# Reshaping a minibinder against a Lactococcus quinolone resistance protein

Target, a quinolone resistance protein from Lactococcus or a domain of it: MTINQRTIFSGCSFKNTTFEFTDNTISEFTDCLFEKCDFSNLNFNKIGIYRSIFKSCKLLGTDFTESHLQDLQFTENLMTYANFSGSTLKSVRFLENEAKETFFTACNFKNVELLKNQLEAANFWETALAGIDFSTNQFERMEVTPQLAKNMKISLSQAPFFTSLFGIEII

Starting binder, 78 residues: DNIYTINAPGELADRVERLAREQGVELDVTRSEETPDAYVDVPEDRAYEVYDEETDEVFIIAAGAIFVLKDGRLRLVA

Predicted structure:
């Protein structure tokens, strides 16, 4: 069967909305605004999202795996267990999100900013982090690939985790 | 420039087309002569919204699907 008709939302604005549909219905969001929406546990595998804003949304366990994300802002969202693994993120800002245990495994980051997020136990395994400033985020530990952490920018208070990756103790 | 075709039940298409006409929304709807279905064509860069005041439902006609929003819940209808 070659019917693979998938939906594109263009220029849409949703507020206080719970999205209730099954897997792989939506192929793209473009020029959209989502405010106080619930996307919990939805499957957006391989979705394209462009020039859109997610503000104060529930993204709990939302599957964004293998997606293409460009020109986005995620602000003040609940993102615990959200999964971006295998995705390309271009010009994406994460501002003030609750992102504990969020997955960013094997991503391709191009101009990604992480500002004032809760990132405790977030997983960046196999994601190159060079040049990304983590200093305003909160974490005591994360999953990072040591060779790919080169040239990360961190605050002094964050240093103990990174020294521990090399078996170094601070007294 | 791609056009996405929605295969919708004729009753749904009639309802959405009527609401669109009343609200100045231009929809491209084609009726089947062989089934009760209709075909709604939507450009990939467009989405349309029509409101049913009697049922308090918002129909969102996106490229490839029609959704209904009611009581804060968005569900697929075509």

The site lies near the target's N-terminus, where strand residues T7, I8, F9, S10 and F14 adjoin a loop stretch that includes T18, F19, E20, F21 and T25. The binder meets it mainly with strands 5 to 7, making backbone hydrogen bonds from A63 to target I8 and from G72 to target T18.

All structures and effects here are computed predictions, and none has been confirmed by experiment. Each variant is built on, and compared with, the best design so far, called the template.

## 1. A47V+R73H

Predicted affinity is about the same with A47V+R73H. In a binder loop, A47 only grazes target S10 and C12, while the larger V47 packs against C12. On strand 7, R73 forms a salt bridge with target E20; H73 replaces it with a hydrogen bond and adds packing on target T18. Binder L74 also loses contact with target F21. Gains and losses may cancel, and neither change is kept.

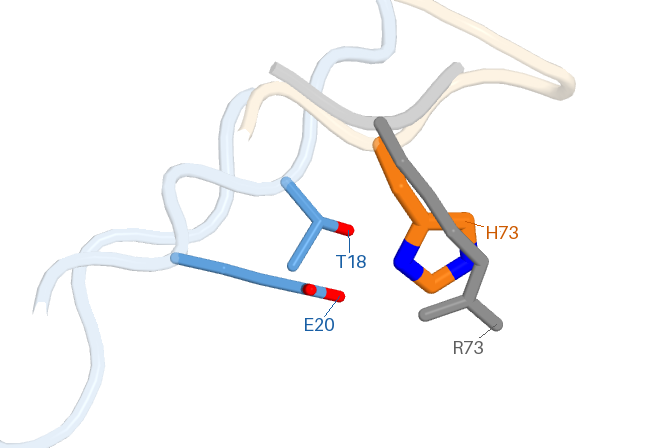
R73H beside target T18 and E20, with the old side chain gray, the new one orange and target residues blue. Throughout, dashed lines are the polar contacts of just the one model drawn; the discussion ignores those that don't recur across predictions.

## 2. L74E

Computed binding goes down with L74E. The leucine, on strand 7, packs against target F14, F19 and F21, while its backbone hydrogen-bonds to that of target T18 and E20. The variant has no reliable pose. A charged carboxylate is probably a poor match for three phenyl rings, and L74 stays.

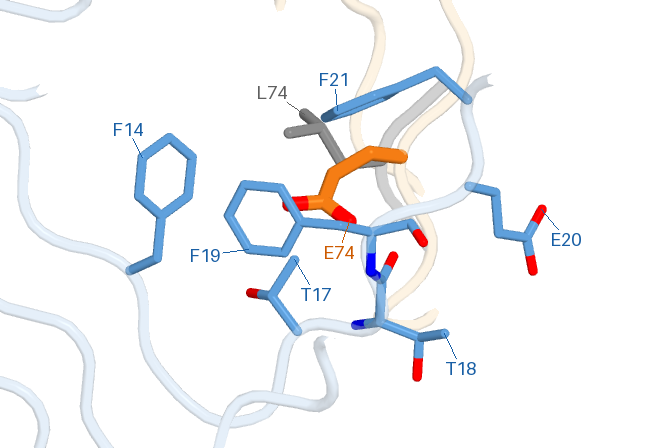
L74E laid onto the template's pose, near target F14, F19 and F21.

## 3. G64Y

G64Y is a poorer predicted binder and is dropped. G64 sits in the loop between strands 5 and 6 and makes a backbone hydrogen bond to target Q5. With tyrosine, the binder's placement becomes uncertain. The loop may lack room for a side chain, or need a backbone conformation that glycine adopts most easily.

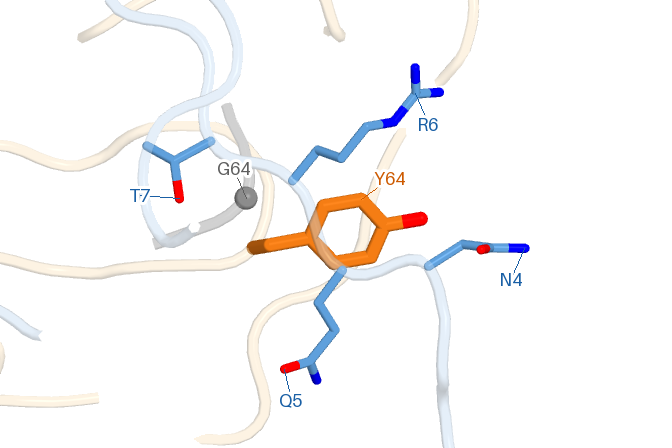
G64Y near target Q5, R6 and T7.

## 4. L74F

With L74F, predicted affinity is lower. Phenylalanine keeps the position hydrophobic, yet no dependable complex emerges. Its rigid ring may not fit where leucine nestles among target F14, F19 and F21. The template is unchanged.

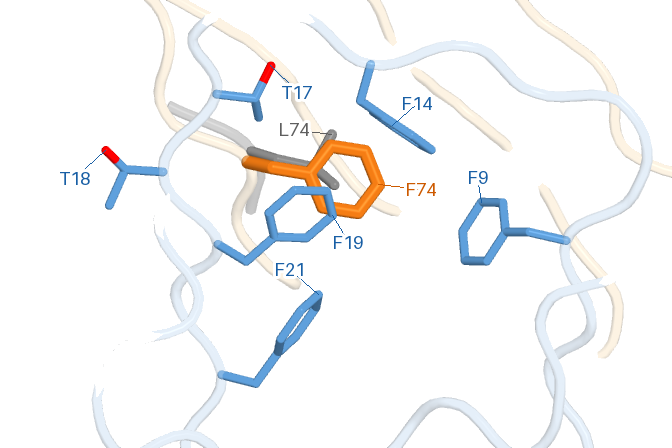
L74F among target F9, F14, F19 and F21.

## 5. A65G

A65G sends computed binding up sharply. On strand 6, A65 packs against target T7, whereas G65 hardly reaches it. The backbone hydrogen bond from neighboring G64 now goes to target T7 instead of Q5. Less contact does not itself explain the gain, but losing the methyl group may let this part of the binder settle more comfortably against the target. This variant becomes the template.

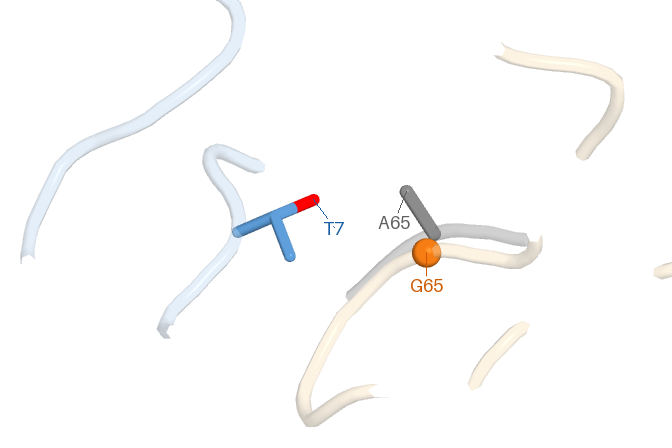
A65G next to target T7.

## 6. L74I

Predicted affinity is much lower for L74I, which is discarded. Leucine's packing on target F14, F19 and F21 gives way to an unresolved pose. Isoleucine has the same size but branches closer to the backbone, which suggests that shape matters here as well as hydrophobicity.

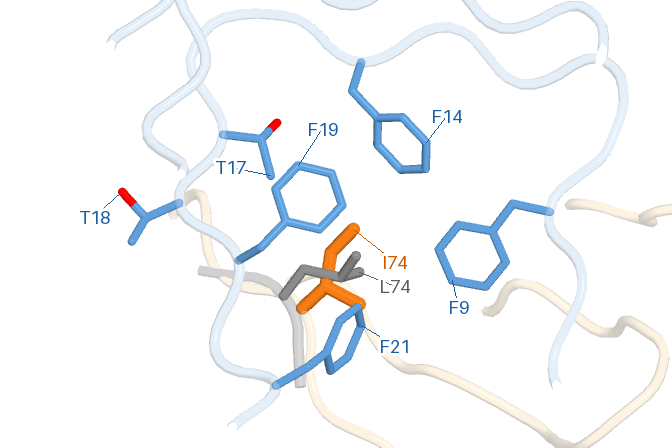
L74I with target F14, F19 and F21 around it.

## 7. G64E

G64E makes a far poorer predicted binder. The template's G64 hydrogen-bonds to target T7 through its backbone, and the glutamate variant cannot be placed with confidence. Glutamate and tyrosine have little in common, so the likely problem is having a sizable side chain here at all. Glycine remains.

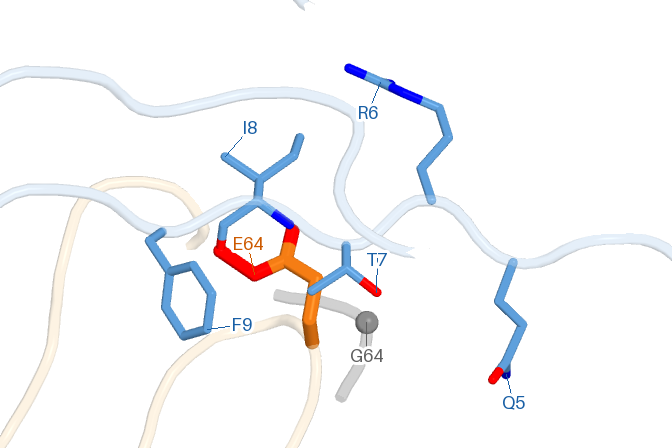
G64E alongside target Q5 through F9.

## 8. D45T+L76F

Computed binding goes up with D45T+L76F. In a binder loop, T45 retains the backbone hydrogen bond that D45 makes to target S10. On strand 7, L76 only brushes target F21 and T25, while the longer F76 packs against target I3 and T25. The ring's added reach is a plausible source of the gain, though the two changes are not tested separately. Both enter the template.

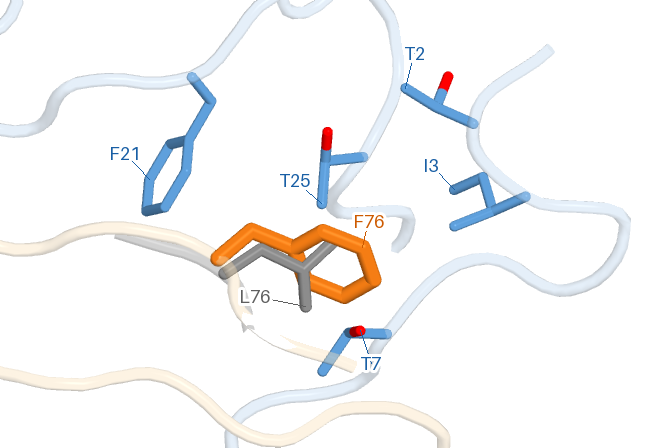
L76F near target I3, F21 and T25.

## 9. L74Y

L74Y lowers predicted affinity by a wide margin. No trustworthy pose replaces leucine's contacts with target F14, F19 and F21. Tyrosine probably shares phenylalanine's problem of fit and brings a hydroxyl into nonpolar surroundings. It is not kept.

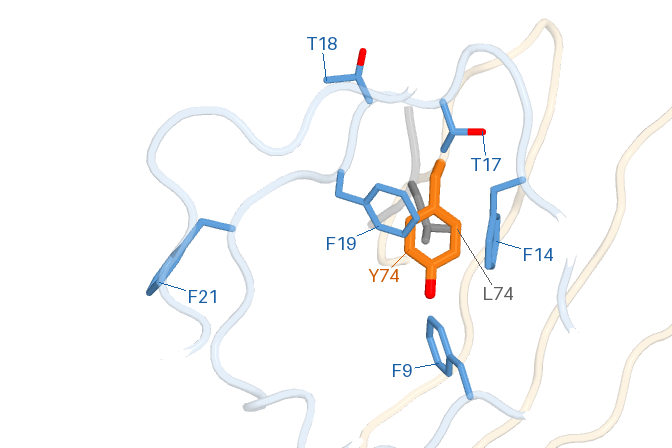
L74Y amid target F9, F14, F19 and F21.

## 10. L74T

For L74T, computed binding goes down steeply, and the binder's position is again in doubt. Threonine is shorter than leucine, polar and branched like isoleucine, so it likely covers target F14, F19 and F21 poorly. The template retains leucine.

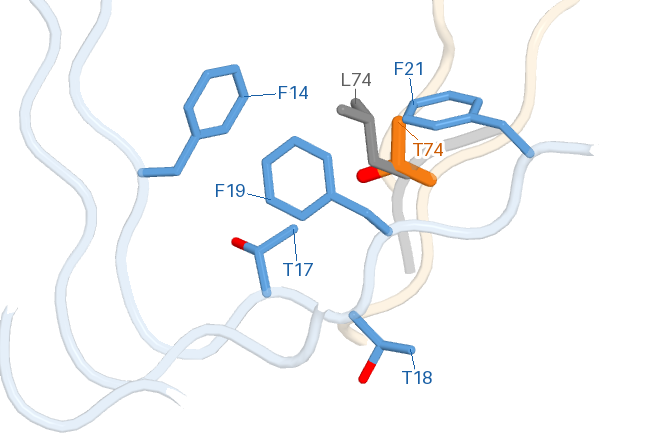
L74T superimposed on the template's pose, by target F14, F19 and F21.

## 11. G65A

The reversion G65A is a much poorer predicted binder. Alanine packs on target T7 again, but G64 loses its hydrogen bond to that residue, and binder F67 and F76 both lose contact with target T25. One methyl group seems enough to shift the surrounding interface. Glycine, now favored in two different backgrounds, stays.

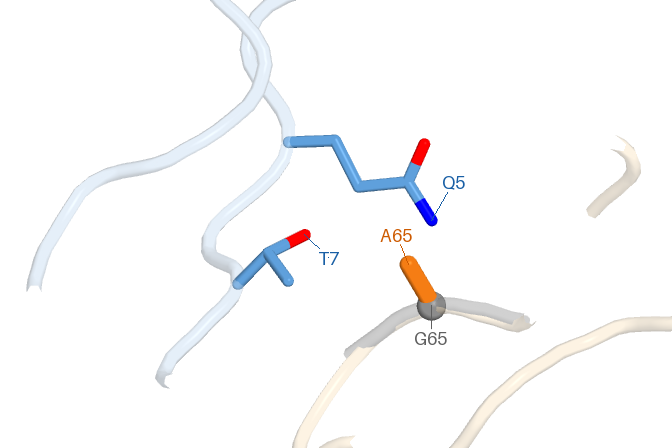
G65A beside target Q5 and T7.

## 12. L69N+R75Y

L69N+R75Y leaves predicted affinity essentially level. On strand 6, both L69 and N69 only skim target T17. On strand 7, R75 lightly touches target E20 and F21, and Y75 just E20. Such marginal contacts may explain why very different chemistry is tolerated. Neither change is carried forward.

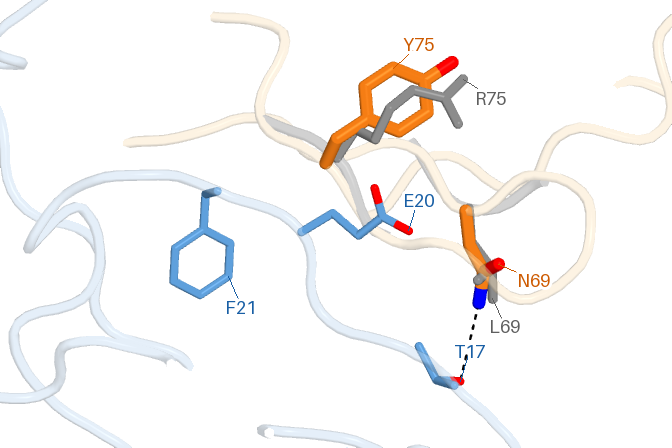
L69N and R75Y near target T17, E20 and F21.

## 13. R46A

Computed binding holds about steady with R46A. The loop residue R46 makes only glancing contact with target S10, and alanine makes no consistent contact at all. The arginine appears to contribute little to the interface, and the template stays as it is.

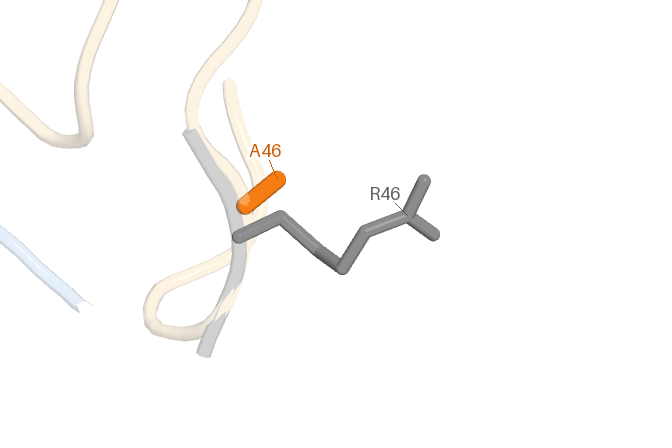
R46A, with no target residue close enough to be drawn.

## 14. F67M

Predicted affinity is far lower with F67M. From strand 6, F67 packs against target T7, F9, F21 and T25, while the methionine variant finds no convincing pose. A slim, flexible chain probably cannot span this patch as a flat ring does. The change is dropped.

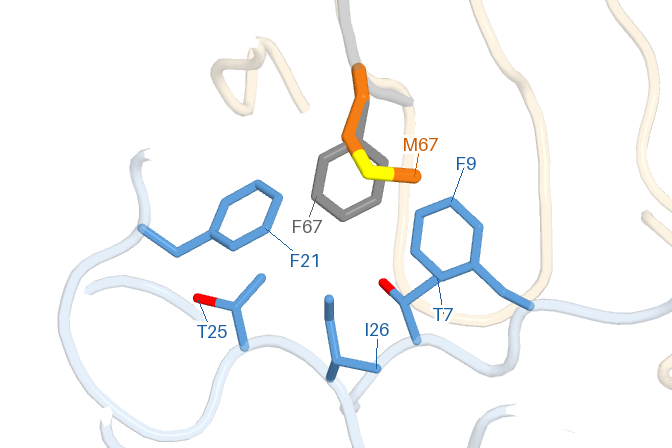
F67M overlaid on the template's pose, facing target T7, F9, F21, T25 and I26.

## 15. L74P

With L74P, computed binding goes down heavily, and no pose can be trusted. Proline lacks leucine's reach toward the target's phenylalanines. It also has no backbone NH, so it would likely disrupt the pairing with target T18 and E20. L74 is retained.

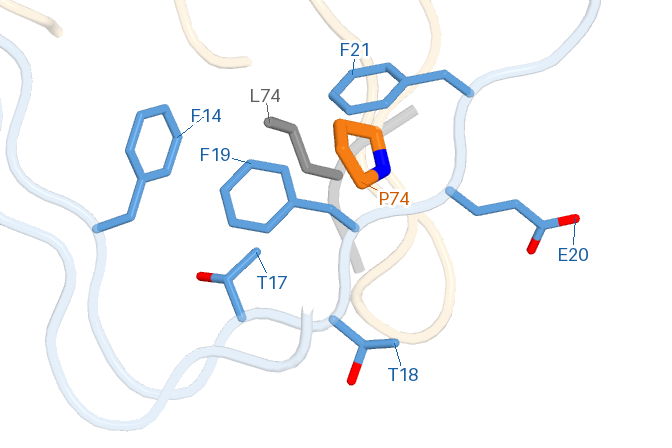
L74P near target F14, T18, F19, E20 and F21.

## 16. F67W

F67W is a better predicted binder. Tryptophan keeps phenylalanine's packing on target T7, F9, F21 and T25, extends it to I26 and adds a hydrogen bond to T7. The indole's broader face and NH group plausibly account for the gain. G64 loses its bond to target T7 and F76 its packing on target T25, so neither contact appears essential. W67 joins the template.

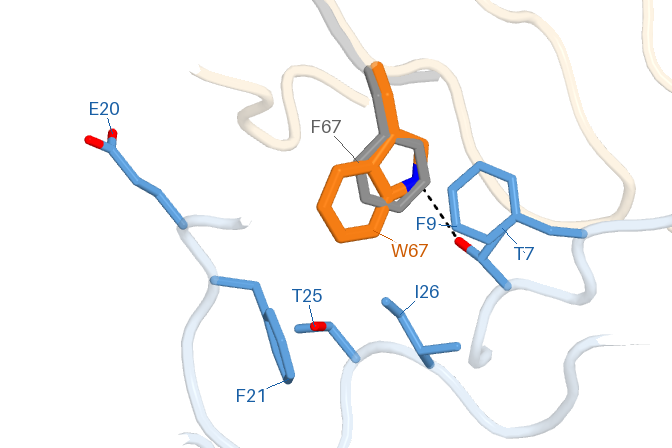
F67W against target T7, F9, F21, T25 and I26.

## 17. I60L+G64Q

Predicted affinity is much lower for I60L+G64Q, and the complex is too uncertain to assign contacts. In the template, I60 on strand 5 packs against target F9 and F14, while G64 lies lightly against target Q5, R6 and T7. The earlier results at position 64 make glutamine the likelier cause, but I60L is never tested alone. Neither is kept.

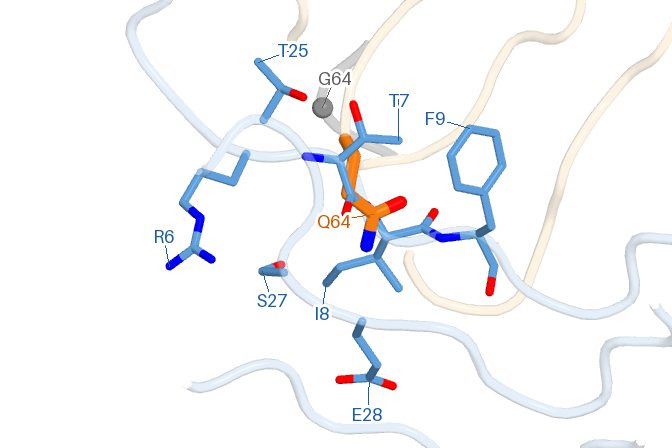
G64Q laid onto the template's pose, near target R6, T7, I8 and F9.

## The final design

The best design is variant 16, which carries D45T+A65G+F67W+L76F. It has a confidently modelled interface and much higher predicted affinity than the starting binder.

Final sequence: DNIYTINAPGELADRVERLAREQGVELDVTRSEETPDAYVDVPETRAYEVYDEETDEVFIIAAGGIWVLKDGRLRFVA

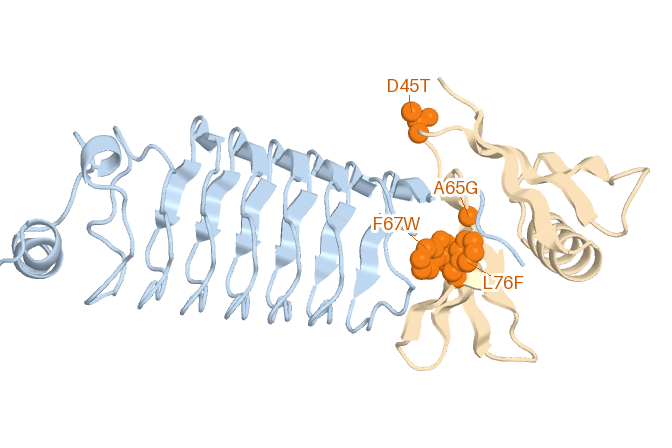
The final complex, with the target pale blue, the binder pale orange and side chains that differ from the start as orange spheres.

## What the predictions favor

The predictions favor a binder that covers the target's phenylalanines with closely fitted hydrophobic side chains. Position 67 prefers a broad aromatic ring, with tryptophan ahead of phenylalanine, to span target F9 and F21 and hydrogen-bond to T7. Position 74 calls for leucine against target F14 and F19. Binder I60 and A62 add cover on target F9, Y4 packs on target I8, and F76, adopted together with T45, reaches target I3.

Backbone hydrogen bonds frame this packing: binder T5 to target Q5, T45 to S10, A63 to I8, G72 to T18, and L74 to T18 and E20. Binder R73 adds a salt bridge to target E20, although a variant without it fares similarly. Positions 46, 47, 69 and 75 also tolerate the changes tried.

Where the binder passes target Q5 to T7, the predictions favor glycine at both 64 and 65. They argue against sizable side chains at 64, even a methyl group at 65, methionine at 67, and any of the charged, polar, aromatic, β-branched or proline replacements tried at 74.